User: The target is a DUF2283 domain-containing protein from unclassified Elusimicrobiota.

Target sequence: MAMITLYEDAAQRFSVEEDKTGRLWLSIPLRDREISEIHMTLTPFEIRDFNEAPSSLEAKVRFVMHNPRRHFDKREEAEYRNQ

Starting minibinder sequence: MREIRIRRRRGRAEAVLEVRIVRDEEGRVYAVARLRFSLEGFKEEPDLELRLRIARSREERERRAIRFIVDLAEALADSFFDEFEEWVRRRR

Folding the sequences together gives this model.
């Protein structure tokens, strides 16, 4: 087992996990056929905000989820296909 | 198999982004990005690591995952530059 779950969002939008070296990760499940999960380490600021209120990470999750949709728009995909 | 290095700067702060495709022992494939920040005259260099699990390894999917993680990392770097001055100030 690589990680221990420290927090699960009630709406299942994200979780916070700890790896064996003690780093904290924000894990975001996706329903995308190409990319199934996003994992990112938390910065010191994010860890502080998480410790004060785990829901503080909701804004970051929304930021991340917005960016994946931009890159899988039909127009963006077509431009990559011509490379 | 590819490593991409991209450099962004804002004033005296710099972010270096390195992206690669990696496979673990179970055969799972990831696009991995590491974003390192530095400020002139400050010895600590905070970093951020992102991993995107690719459902099936194909050249087209790897290219799209790389483009996706690069754009996401650049957006995160822009956001982090705004917070970086505060982070450095608090470390003093």
């Amino acid at each position: 087992m690589a990680m221990i779950t420290l927090y699960e969002d009630a709406a299942q939008r994200f979780s916070v996990e700890e790896d064996k070296t003690g780093r904290l990760w924000l894990s975001i499940p996706l329903r995308d056929r190409e990319i199934s999960e996003i994992h990112m380490t938390l910065t010191p600021f994010e860890i502080r905000d998480f410790n004060e209120a785990p829901s503080s990470l909701e804004a970051k999750v929304r930021f991340v989820m917005h960016n994946p949709r931009r890159h899988f728009d039909k127009r963006e995909e077509a431009e990559y296909r011509n490379q | 198999m590819r490593e991409i290095r991209i450099r962004r700067r804002r004033g005296r702060a710099e972010a270096v982004l390195e992206v690669r495709i990696v496979r673990d022992e179970e055969g799972r494939v990831y696009a991995v990005a590491r974003l390192r920040f530095s400020l002139e005259g400050f010895k600590e260099e905070p970093d951020l690591e992102l991993r995107l699990r690719i459902a099936r390894s194909r050249e087209e999917r790897e290219r799209r995952a790389i483009r996706f993680i690069v754009d996401l990392a650049e957006a995160l770097a822009d956001s982090f530059f705004d917070e970086f001055e505060e982070w450095v100030r608090r470390r003093r």

All structures and outcomes here are computed predictions, untested by experiment.

The binder's Leu52 rests against the target's Ile35 and Ile38. Is L52Q a neutral change as far as binding goes?

Expert: No, it's predicted to be detrimental, so the starting design remains the parent. The variant cannot be placed reliably on the target. A polar amide is probably a poor substitute for leucine against these hydrophobic isoleucines.

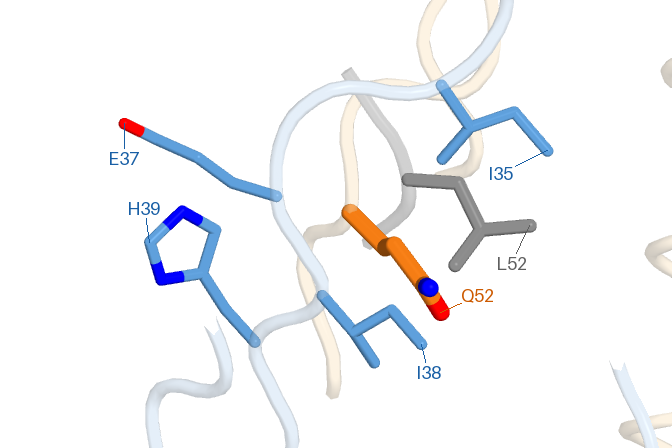
L52Q overlaid on the parent's pose, with the old side chain gray, the new one orange, and target residues Ile35, Glu37, Ile38 and His39 blue. Here and below, any dashes link polar atoms that lie close in one sampled model; the description keeps to bonds found in a majority of the models.

User: On the same binder strand, Leu48 touches the target's Thr43. If we introduced L48R, should we expect the binder to improve?

Expert: Yes, a large improvement is expected, and this variant becomes the parent. Arg48 forms a salt bridge with the target's Glu46 and a hydrogen bond to the backbone of its Thr41. Leucine's side chain can make neither, and these gains apparently outweigh the like charge of the target's nearby Lys60.

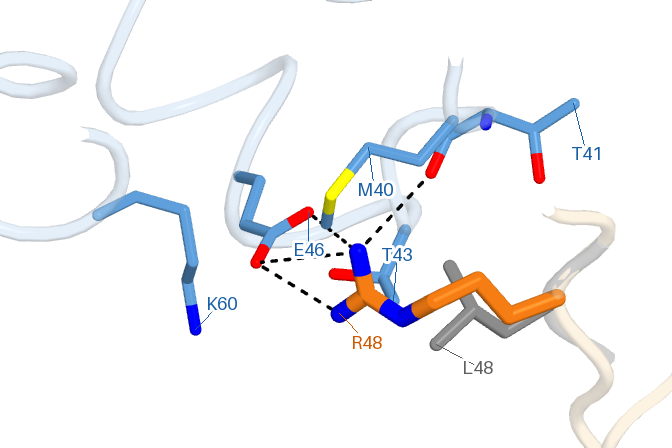
L48R with target residues Met40, Thr41, Thr43, Glu46 and Lys60.

User: The binder's Arg51 lies against the target's Trp25 and pairs backbone to backbone with its His39. What happens to binding in the R51N variant?

Expert: It likely goes down sharply. Asn51 keeps the backbone hydrogen bond but loses the tryptophan contact. This suggests that strand pairing alone is not enough here, and that the side chain needs the length to reach the aromatic ring.

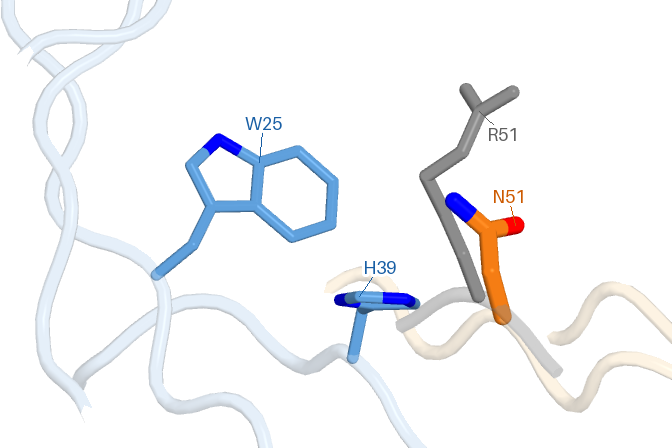
R51N beside the target's Trp25 and His39.

User: Arg67, in the binder's helix, contacts the target's Phe72. Hypothetically, would R67E make this binder worse at binding the target or better?

Expert: Neither better nor worse, by prediction, so the parent keeps arginine. Glu67 finds no lasting partner, and the binder's Arg64 stops resting against the target's Glu34. Tolerance of a charge reversal suggests that position 67 contributes little in this parent.

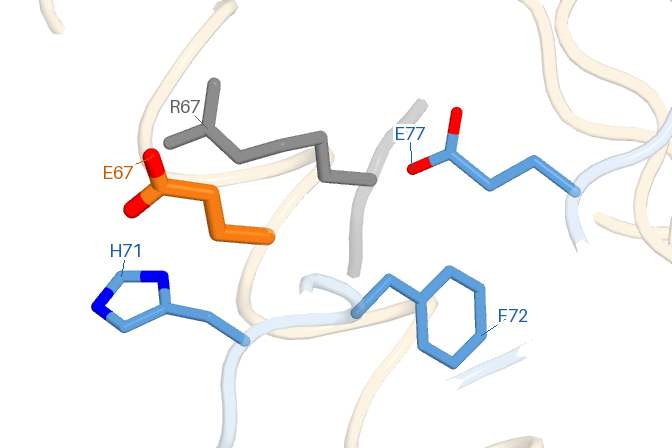
R67E with the target's His71, Phe72 and Glu77.

User: The binder's Arg61, also helical, leans on the target's Glu34. Is R61Y deleterious to binding of the target?

Expert: Yes, it is predicted to be strongly deleterious. No dependable bound arrangement emerges, so the tyrosine's contacts are unknown. A flexible, positive side chain plausibly suits this acidic loop residue better than a bulky, neutral ring does.

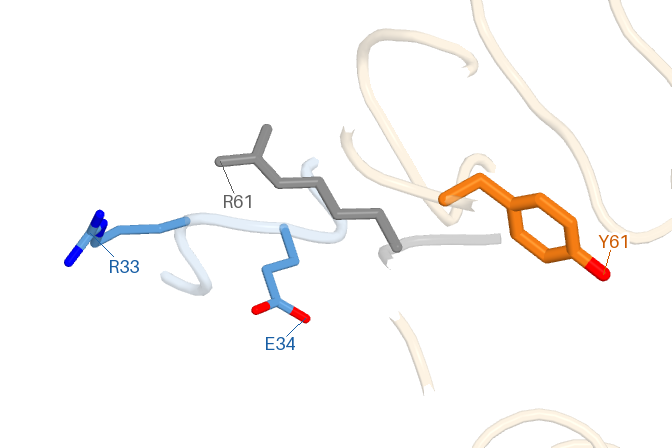
R61Y superimposed on the parent's pose, near the target's Arg33 and Glu34.

User: The binder's Glu49 forms a salt bridge with the target's Arg23, touches its Trp25 and hydrogen-bonds through the backbone to its Thr41. How would you describe the impact of E49I on binding?

Expert: Negligible, most likely, and the mutation is not kept. Ile49 loses the salt bridge but retains the backbone bonds and sits against Trp25 and Thr41. Elsewhere, the target's Glu34 gains a salt bridge with the binder's Arg61 and loses its packing with the binder's Arg64. The gains and losses may cancel.

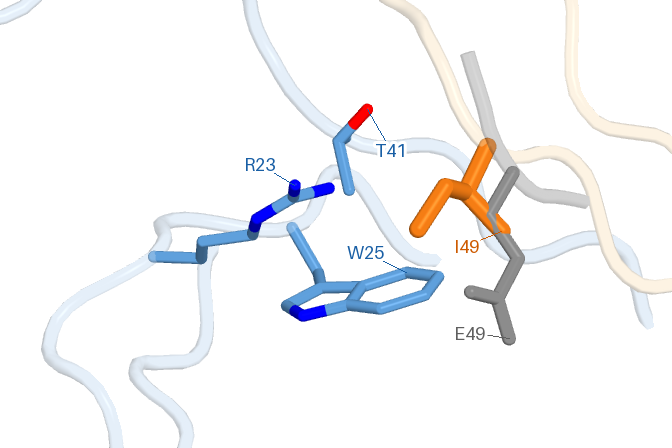
E49I with the target's Arg23, Trp25 and Thr41.

User: Phe68, in the binder's helix, nestles against the target's Ile35 and Ile38. Is F68R a neutral change as far as binding goes?

Expert: No, it's predicted to be highly beneficial, and L48R/F68R becomes the parent. Arg68 still touches Ile35 and adds a salt bridge with the target's Asp32. Arginine probably fits because its hydrocarbon stem preserves some packing while its tip reaches the acid.

Elsewhere, the binder's Arg8 gains contact with the target's Phe72 and a salt bridge with its Glu76. The binder's Arg51 now lies near the like-charged target Arg23, and the binder's Arg64 loses its packing against target Glu34.

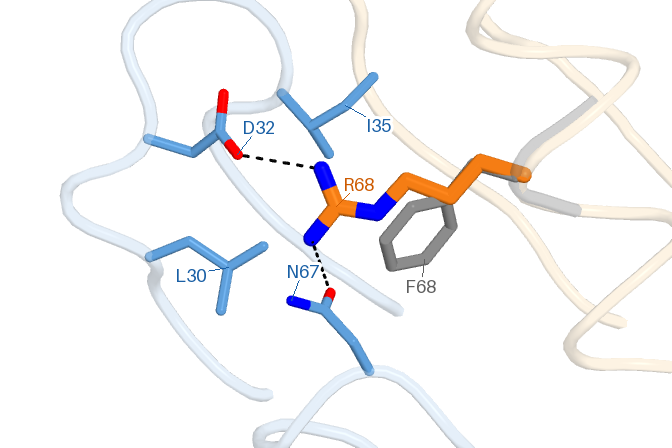
F68R, with the earlier binder overlaid on the new pose, among target residues Leu30, Asp32, Ile35 and Asn67.

User: The binder's Arg51 now touches the target's Trp25 and His39, close to the positive charge of its Arg23. If we introduced R51E, should we expect the binder to improve?

Expert: No, expect a steep decline. Although an acid near Arg23 looks attractive, the variant has no trustworthy docked position. As with asparagine, the likely cost is losing arginine's long side chain and flat tip against Trp25, which seem to matter more than the charge repulsion.

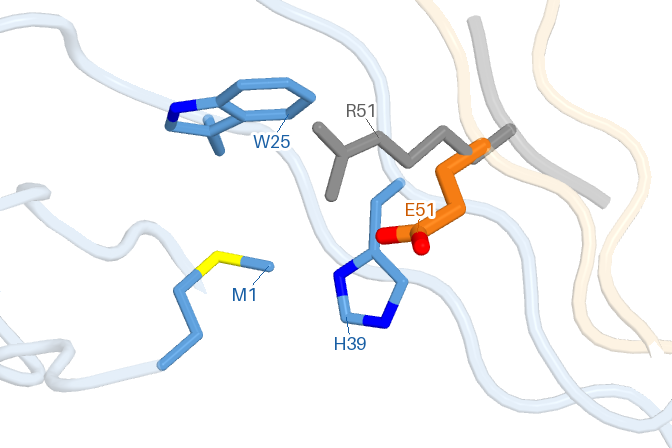
R51E with the target's Met1, Trp25 and His39.

User: The binder's Glu49 still pairs with the target's Arg23 and contacts its Trp25 and Thr41. What happens to binding in the E49L variant?

Expert: It likely goes down. Leu49 touches the same residues and keeps the backbone bonds, but the salt bridge is gone, as is the one between binder Arg8 and target Glu76. Losing the Arg23 pairing may be the cost. Isoleucine lost it without harm, but in a different parent and with a possibly compensating bridge elsewhere.

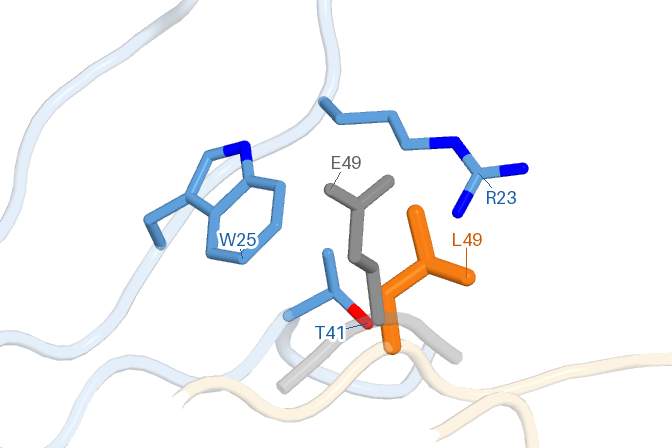
E49L beside target residues Arg23, Trp25 and Thr41.

User: Glu74, in the binder's helix, touches the target's Phe72 and sits near its similarly charged Glu76. Hypothetically, would E74Y make binding worse or better?

Expert: Neither, according to the predictions, so the parent stands. Tyr74 lies against the target's His71 and Phe72. The binder's Val70 gains contact with Phe72 as its Arg8 loses it, and binder Arg53 forms a salt bridge with target Glu37. These contacts look favorable overall and don't explain the lack of gain.

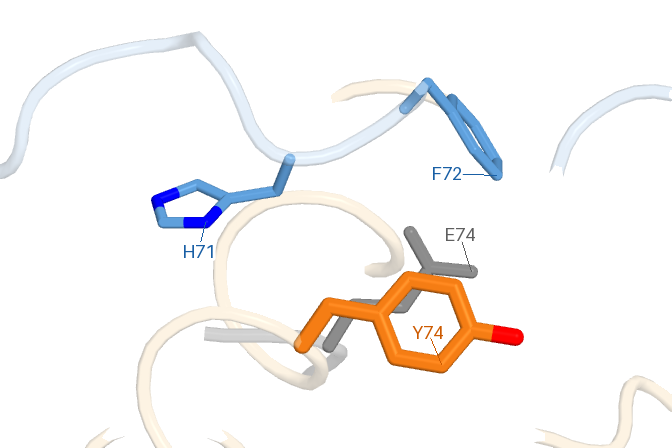
E74Y with the target's His71 and Phe72.

User: Ala55, in a binder loop, touches the target's Glu34 and shares a backbone hydrogen bond with it. Is A55P deleterious to binding of the target?

Expert: No, it is modelled as neutral, and it is not carried forward. Proline has no amide hydrogen, and the backbone bond disappears, but its ring meets the target's Glu34, Ile35 and Ser36. Binder Arg53 gains a salt bridge with target Glu37, while binder Arg8 and Arg61 lose some packing. The new contacts may offset the lost ones.

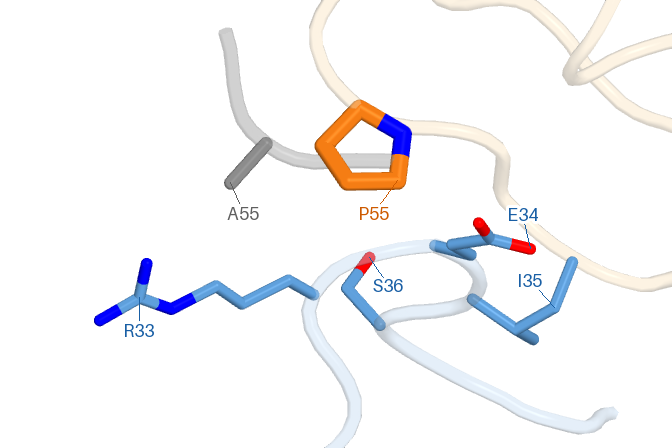
A55P alongside the target's Arg33, Glu34, Ile35 and Ser36.

User: The binder's Arg48 lies on the target's Met40, bonds to its Thr41 backbone and pairs with its Glu46. How would you describe the impact of R48W on binding?

Expert: Strongly negative, most likely. Trp48 only grazes Met40 and Thr41, and the binder shifts. Its Leu76 leaves Met40, and its Arg8 loses the bridge to target Glu76. With both leucine and tryptophan far behind arginine, this site appears to reward polar bonds over hydrophobic bulk.

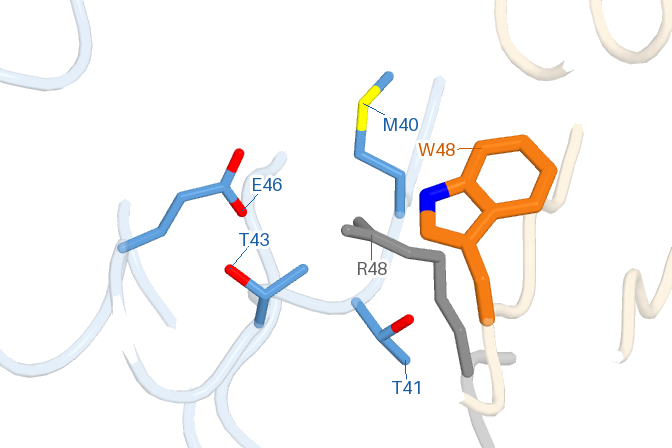
R48W with target residues Met40, Thr41, Thr43 and Glu46.

User: Back at the binder's Ala55, with its packing and backbone bond to the target's Glu34, is A55N a neutral change as far as binding goes?

Expert: Yes, it is predicted to be neutral, so alanine stays. Asn55 keeps those contacts, touches the target's Ser36 and hydrogen-bonds to the backbone of its Arg33, while the binder shifts position. The added bond may do little more than replace one with water.

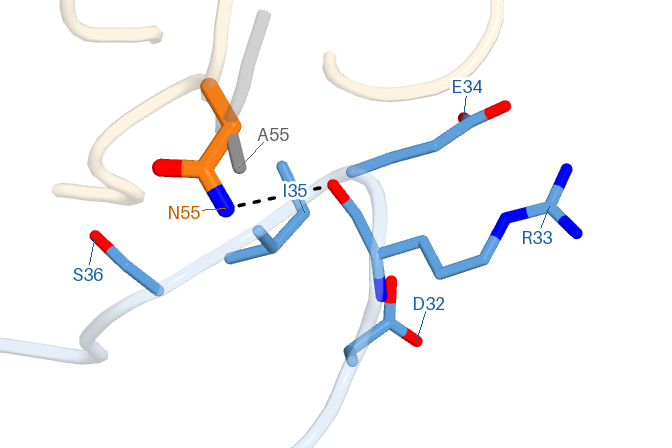
A55N beside the target's stretch from Asp32 to Ser36.

User: Arg7, on the binder's first strand, only brushes the target's Glu79. If we introduced R7Q, should we expect the binder to improve?

Expert: No, expect no meaningful change, and the parent stays as it is. Gln7 makes only a glancing contact with the target's Glu76. The binder's Arg8 loses its bridge to that residue, and the binder's Trp87 leaves target Phe45, suggesting that neither interaction is essential.

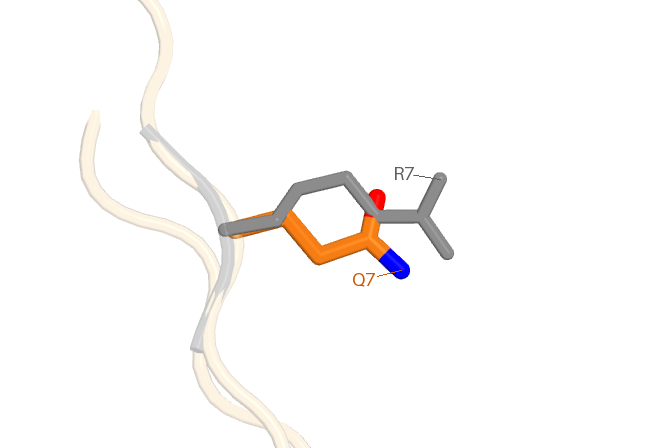
R7Q, with the earlier binder overlaid on the new pose and no target residue near enough to draw.

User: The binder's Ile6 rests on the target's Tyr80. What happens to binding in the I6A variant?

Expert: It likely stays put, and isoleucine is retained. Ala6 has no persistent contact with the target, and the bridge from binder Arg8 to target Glu76 again disappears. This packing seems peripheral, since trimming the side chain has so little effect.

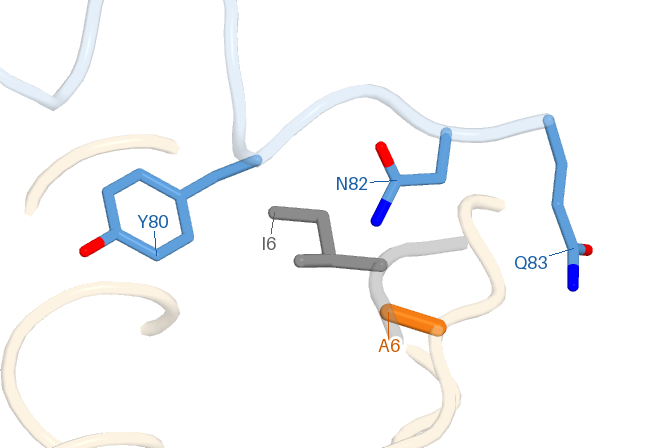
I6A with the target's Tyr80, Asn82 and Gln83.

User: Consider again the binder's Glu49, salt-bridged to the target's Arg23 and in contact with its Trp25 and Thr41. Hypothetically, would E49Q make binding worse or better?

Expert: Worse, by prediction. Gln49 preserves the Trp25 contact and the backbone bonds to Thr41, but not the salt bridge. Glutamine is nearly the same shape as glutamate, so this points to the charge being useful in this parent, in agreement with the leucine variant.

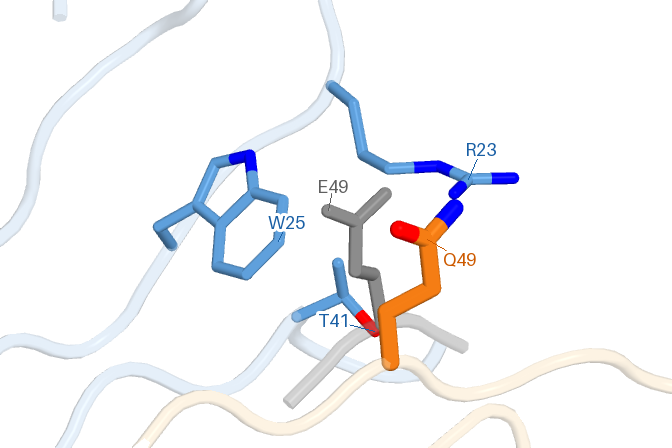
E49Q near the target's Arg23, Trp25 and Thr41.

User: Which design comes out best overall?

Expert: L48R/F68R, which is predicted to be far better than the starting design and has a confidently modelled interface.

Final sequence: MREIRIRRRRGRAEAVLEVRIVRDEEGRVYAVARLRFSLEGFKEEPDRELRLRIARSREERERRAIRRIVDLAEALADSFFDEFEEWVRRRR

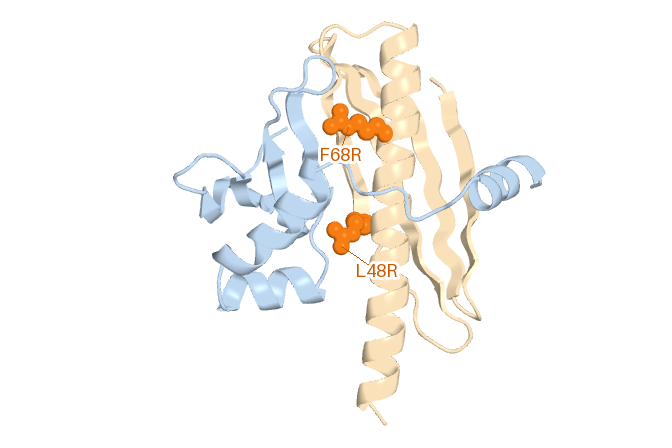
The whole final complex, with the target pale blue, the binder pale orange and the side chains changed by L48R/F68R as orange spheres.

User: What does this target want from a binder?

Expert: The predictions favor a binder strand that pairs with the target's backbone from Ser36 to Thr41 and carries particular side chains. Arginine at 48 reaches the target's Glu46 and Thr41. Glutamate at 49 pairs with its Arg23, which appears to matter at least once Arg68 is present. A long arginine at 51 lies against its Trp25, and hydrophobic leucine at 52 covers its Ile35 and Ile38.

On the binder's helix, they favor arginines at 61 and 68, facing the target's acidic loop residues Glu34 and Asp32. The binder's Leu72, Ala75 and Leu76 meet a hydrophobic patch around the target's Phe63 and Val64, though no variant tests them.

The predictions argue against hydrophobic bulk at binder position 48, a short or acidic residue at 51, a polar one at 52 and an aromatic ring at 61 or 68. The mutations tried at 6, 7, 55, 67 and 74 make little difference, even when they add contacts. What they favor most is a charged side chain that reaches an opposite charge while still packing against the target.